Side-chain swaps in a minibinder against a DUF190 protein

The target was a DUF190 domain-containing protein from Caulobacteraceae.

Target sequence: MVAPGSAVLLRIYTDEDALHGAEALAAVIVKRAREAQLAGATVLRGSLGYGHSTRLHTHRPFRLDDNMPVVIEIVDDDAPLRAFVDTLGEFHDIGLITFEKVEVVRYGNQTS

Starting binder: MNLLELAEQFKMIPVFKIEEKDKFIKYYFKGYNKKGEPVEFHLVWPKGKESNPKVLRLARRVLERQARRVAQ

Folding the sequences together gives this model.
């Protein structure tokens, strides 16, 4: 987890069927994020976004379309994320990558 | 339709900078919320997919979400 304050939210959109070798592409990307010591990564299937303060009760109907992307979300500082994205150029099945500034708030001190 | 034509539909957060890289194109967006504070983000777009319908649908969802940030 990054320190409280300003950070960057990286989203990587891939096709749900995308593979790298015998593995799901999303799993490969998460492994690489871990190897790059990024703060953490979450994989979401094409669901309504929850990045705003609007909670999940803000009910946008699930869109029924044939484009159900897998979204990998990583929060870290800008420079590590940019360096990480530069390593992804070999993956042809990445559809879109987005960066946005976010505020990181830490709750529940973990006794350190 | 392509990304720039799509982006023109979101006048509150226009494209202000485009950077071409070897494998992708970066599109930078900037708008201002009701308090006058900047709302900024950028998209990294693989070359050759500017008119791909799947990628455009994803980009539209992203732009709609950012437009809501500007509206606040």
């Amino acid at each position: 987890m990054v320190a409280p304050g300003s950070a960057v939210l990286l989203r990587i959109y891939t096709d749900e069927d995308a593979l790298h070798g015998a593995e799901a592409l999303a799993a490969v990307i998460v492994k690489r994020a871990r190897e790059a010591q990024l703060a953490g990564a979450t994989v979401l299937r094409g669901s309504l976004g929850y990045g705003h303060s609007t909670r999940l009760h803000t009910h946008r109907p699930f869109r029924l379309d044939d484009n159900m992307p897998v979204v990998i979300e990583i929060v870290d500082d800008d420079a590590p994320l940019r360096a990480f994205v530069d390593t992804l150029g070999e993956f042809h099945d990445i559809g879109l990558i987005t960066f946005e500034k976010v505020e990181v708030v830490r709750y529940g001190n973990q006794t350190s | 339709m392509n990304l720039l034509e799509l982006a023109e539909q979101f006048k509150m957060i226009p494209v202000f900078k485009i950077e071409e890289k070897d494998k992708f194109i970066k599109y930078y967006f900037k708008g201002y919320n009701k308090k006058g504070e900047p709302v900024e983000f950028h998209l990294v777009w693989p070359k050759g997919k500017e008119s791909n319908p799947k990628v455009l649908r994803l980009a539209r969802r992203v732009l709609e979400r950012q437009a809501r940030r500007v509206a606040q």

All structures and outcomes here were computed rather than measured, so any effect on binding is at best a reasonable guess.

1. V62I, in the binder's second helix, ranked about level with the starting design. Isoleucine added one carbon to an already branched, hydrophobic side chain. Neither version was placed reliably on the target, so there were no contacts to compare. The start remained the template, the best design so far and the basis for the next mutant.

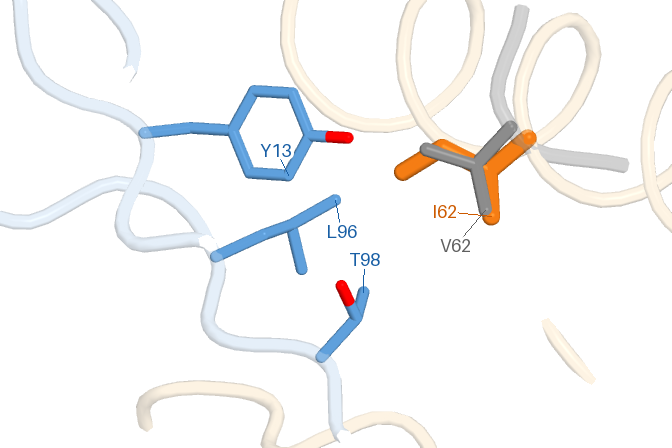
Binder swap V62I is shown with the old side chain in gray, the new one in orange, and target Y13, L96 and T98 in blue. Here and below, any dashes link polar atoms that lie close in one sampled model; the text goes by what most predictions agree on, which may be fewer bonds.

2. F41Q came out behind the template in the prediction. The swap replaced an aromatic ring on the binder's third strand with a polar amide. Losing hydrophobic surface may have been the cost, although no trustworthy model of the complex was available to confirm it.

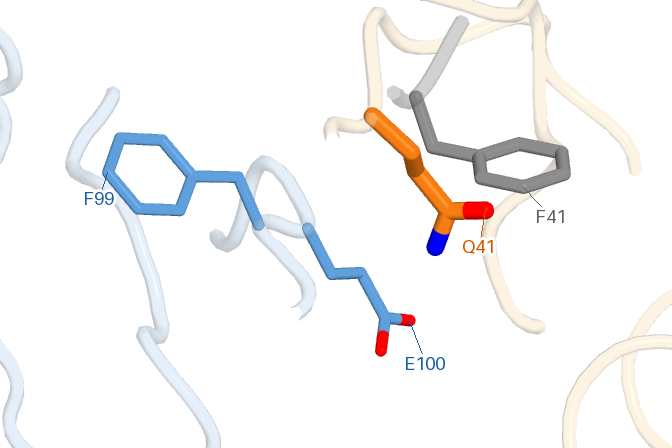
Binder swap F41Q appears with target F99 and E100.

3. The double mutant K49M/Q66Y underperformed in silico. It removed a positive charge from a binder loop and put a bulky aromatic side chain on the second helix. With the docking uncertain and both swaps made together, neither could be singled out.

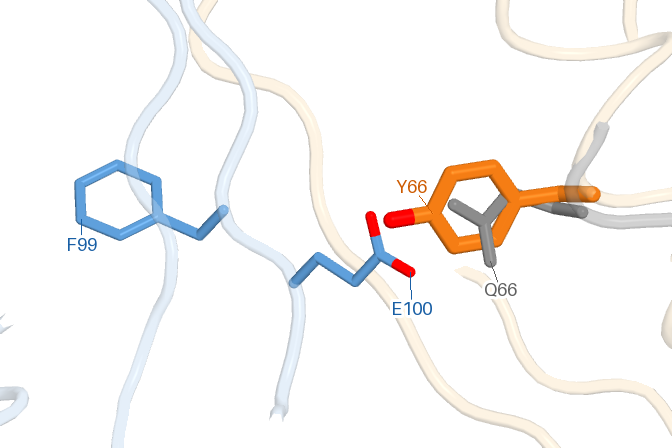
The binder's Q66Y is drawn with target F99 and E100.

4. F24G/R65Q ranked worse than the template. The binder's second strand lost an entire side chain, and its second helix lost a positive charge. Glycine often destabilizes strands, which offered one possible reason, but no dependable contacts explained the result.

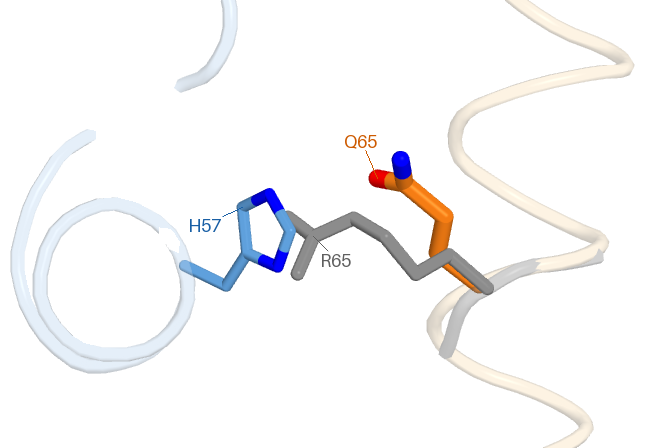
R65Q is shown with target H57, the old binder having been laid onto the new pose.

5. With L43F/K54T, the binder fell behind in the prediction. A leucine on its third strand became a larger, stiffer ring, while a lysine on its second helix became threonine, a residue less suited to helices. Either could have hurt, and the interface stayed unresolved.

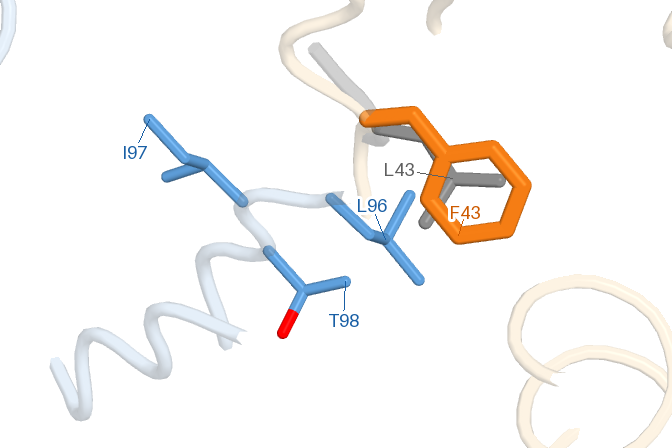
Binder swap L43F appears with target L96, I97 and T98.

6. K54E underperformed the template in silico. This swap reversed a charge on the binder's second helix. Both mutants lacking that lysine had now lost ground, which suggested that its positive charge was useful, though no target partner could be assigned to it.

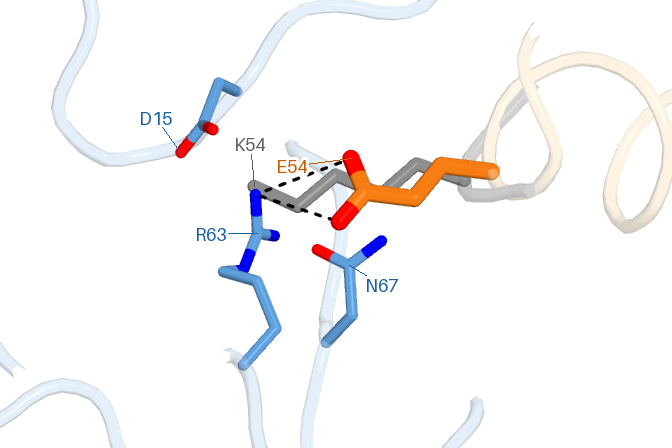
The binder's K54E is shown with target D15, R63 and N67.

7. The pair F41E/L58Q ranked worse. Two hydrophobic binder residues, on the third strand and second helix, became charged and polar respectively. The result agreed with F41Q in suggesting that position 41 preferred a nonpolar side chain, but the docking was unsettled and L58Q may have contributed.

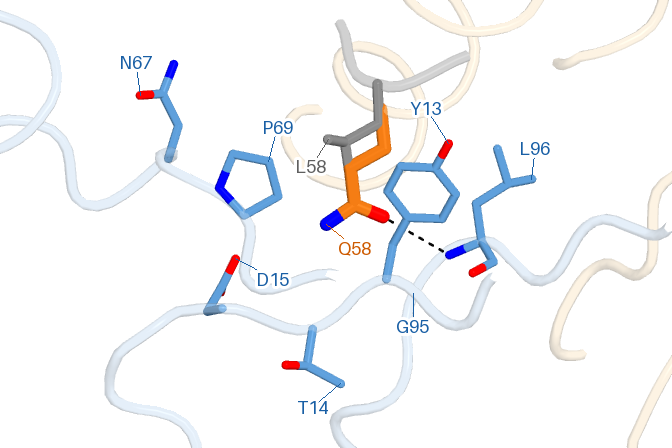
Binder swap L58Q is drawn with target residues including Y13, P69, G95 and L96.

8. F24H/Q66R came out behind in the prediction. Histidine kept a ring on the binder's second strand, though a smaller and more polar one, and arginine added a charge to the second helix. Without a credible placement, the loss could not be traced to either swap.

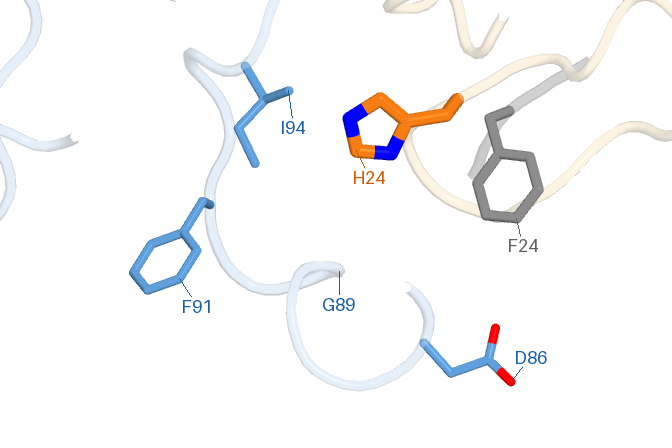
The binder's F24H appears with target D86, G89, F91 and I94.

9. P46S/R57Q left the ranking essentially unchanged. The binder exchanged a rigid proline on its third strand for a more flexible serine and shed a charge from its second helix. Its position on the target remained uncertain, and neither swap was carried forward.

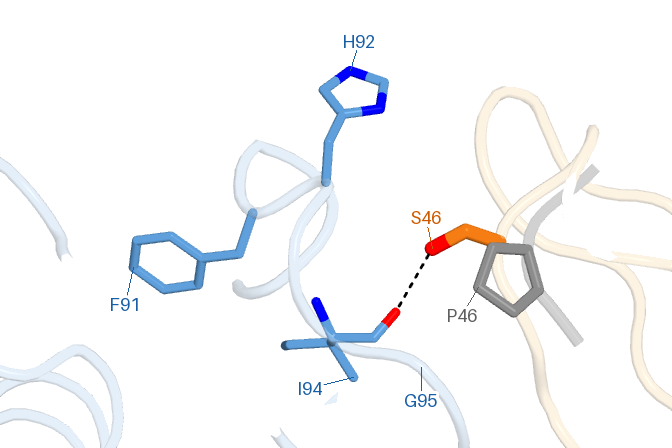
Binder swap P46S is shown with target F91, H92, I94 and G95.

10. The E40R mutant ranked worse than the template. An acidic side chain on the binder's third strand became a longer, basic one. An electrostatic penalty was plausible, but neither model was certain enough to show one.

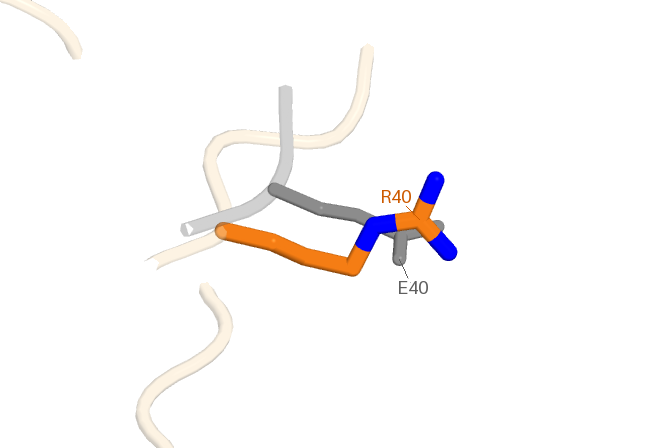
Binder swap E40R is shown with no target residue close enough to be drawn.

11. F24I underperformed in silico. Isoleucine is hydrophobic and well suited to strands, so those properties alone seemed insufficient at this spot on the binder's second strand. A preference for the large, flat phenylalanine ring would also fit the glycine and histidine mutants, although there were no reliable contacts to support that reading.

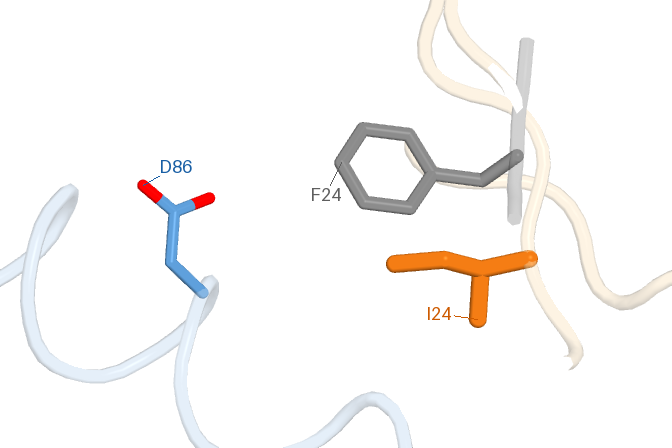
The binder's F24I is drawn with target D86.

12. H42S came out ahead in the prediction. Whereas the template had no settled position on the target, this mutant docked with S42, on its third strand, forming a backbone-to-backbone hydrogen bond to target F99. Such bonds are how neighboring strands pair. Since this one involved no side-chain atoms, the benefit was probably indirect: the small serine may have let the strands approach where histidine had been in the way. The H42S mutant became the template.

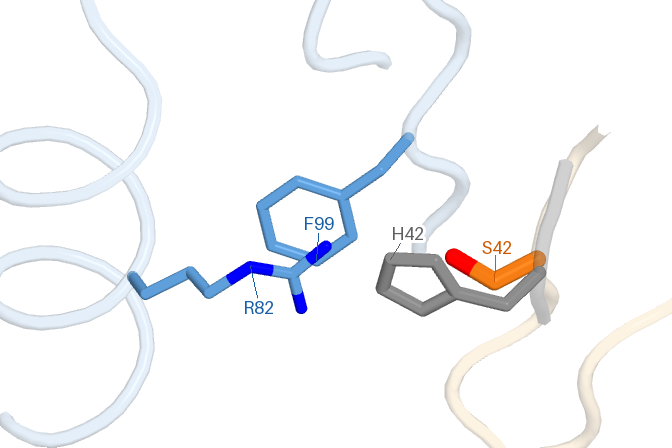
Binder swap H42S appears with target R82 and F99.

13. W45V outperformed the new template in silico by a wide margin. The tryptophan, also on the binder's third strand, had rested against target L96, whereas valine only grazed it. Meanwhile, binder S42 gained packing against target F99. Reduced contact at the swapped position could hardly explain so large a gain by itself. The bulky tryptophan may have propped the surfaces apart, while the compact, strand-favoring valine let them settle together. W45V joined H42S in the template.

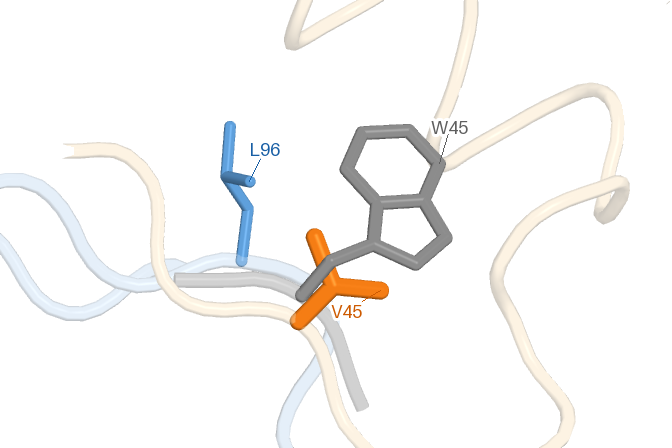
The binder's W45V is shown with target L96.

14. K26D/V62F ranked better than the template. On the binder's second strand, K26 had formed a salt bridge with target D86 but had also sat near the like charge of target R82. Aspartate turned that likely repulsion into a salt bridge with R82, and binder K21 took over the pairing with D86. On the second helix, V62 had touched target T98, and the larger phenylalanine reached both T98 and E100. Binder F24 also gained packing against target V85, as did binder P46 against target I94. Better charge matching and fuller packing could both have helped, so neither swap earned sole credit. Both were carried forward.

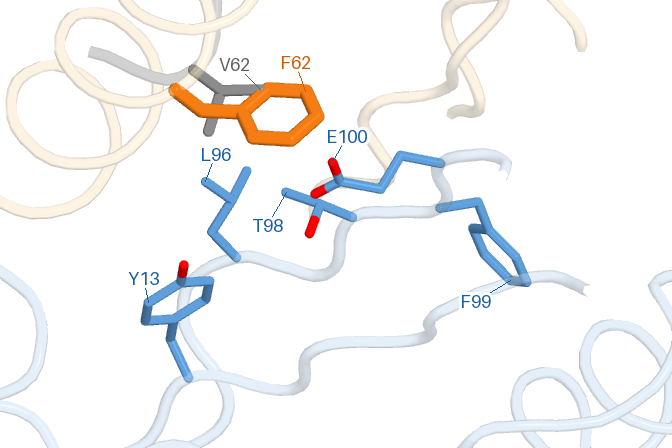
Binder swap V62F is drawn with target Y13, L96, T98, F99 and E100.

15. Y28F finished roughly even with the template in the prediction. The tyrosine, on the binder's second strand, had both lain against target R82 and hydrogen-bonded to it. Phenylalanine kept the packing but lost the bond, and the salt bridge from binder E40 to target K101 also disappeared. The ring therefore seemed to matter more than its hydroxyl, and the bridge appeared dispensable here. The template kept Y28.

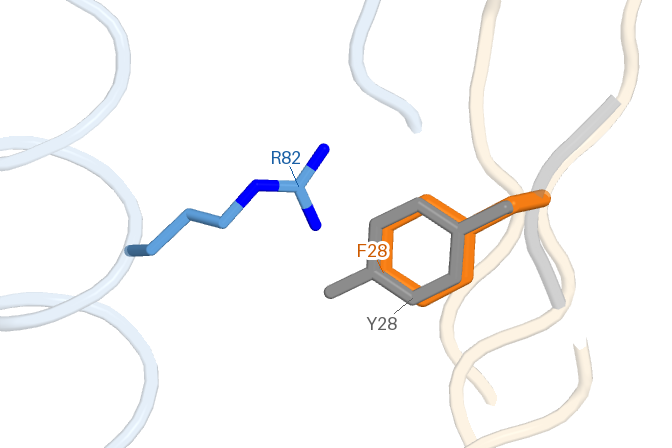
The binder's Y28F appears with target R82.

16. R57K made no appreciable difference to the ranking. Neither arginine nor lysine at this position on the binder's second helix held a consistent contact with the target, and the swap preserved the positive charge, which probably explained the tie. The template stayed as it was.

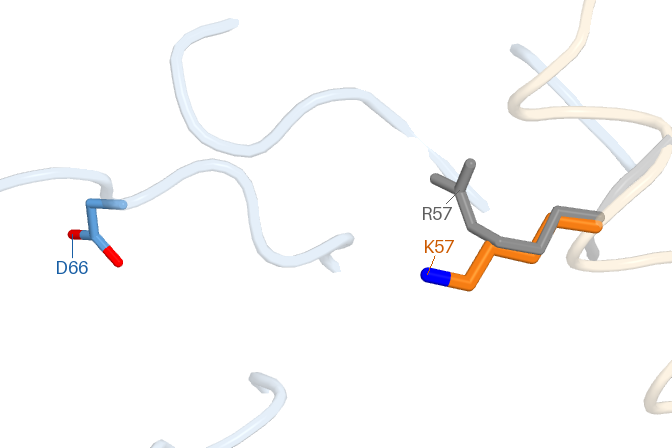
Binder swap R57K is shown with target D66.

The best design overall was mutant 14, which carried K26D/H42S/W45V/V62F. It ranked far better than the start, and its interface was predicted with confidence.

Final binder: MNLLELAEQFKMIPVFKIEEKDKFIDYYFKGYNKKGEPVEFSLVVPKGKESNPKVLRLARRFLERQARRVAQ

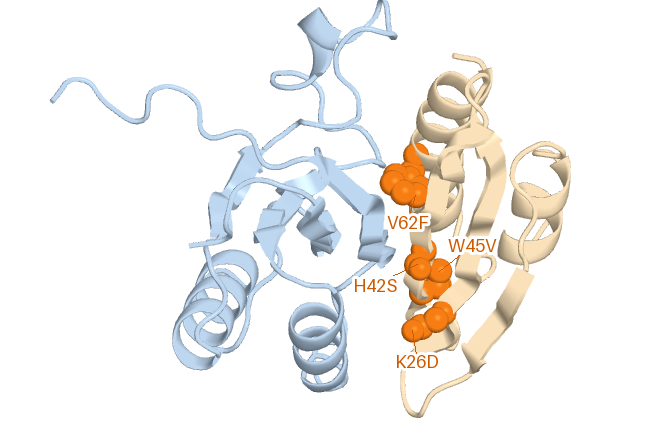
The whole final complex is shown with the target in pale blue, the binder in pale orange, and the side chains that differ from the start as orange spheres.

The predictions favored a binder that paired its third strand with a target strand, through backbone hydrogen bonds from S42 and V44 to target F99 and I97. Compact side chains, serine at binder position 42 and valine at 45, suited this arrangement. Hydrophobic residues packed around it: binder F24 against target V85, L88, G89 and I97, binder L43 against target L96 and T98, and binder L58 against target Y13, L48 and L96. The binder's aromatic F41 and F62 both lay against target E100, with F62 also covering T98.

The favored design also matched the target's charges. Target R82 met an acid at binder position 26 and an aromatic ring at 28. Target D86 paired with binder K21, target K101 with binder E40, and target E100 with binder R65 and R69, alongside a hydrogen bond from binder Q66.

The predictions argued against histidine at binder position 42 and especially tryptophan at 45, and probably against a positive charge facing target R82. More tentatively, since those mutants were never reliably docked, they favored keeping phenylalanine at binder positions 24 and 41 and avoiding charge reversals at 40 and 54.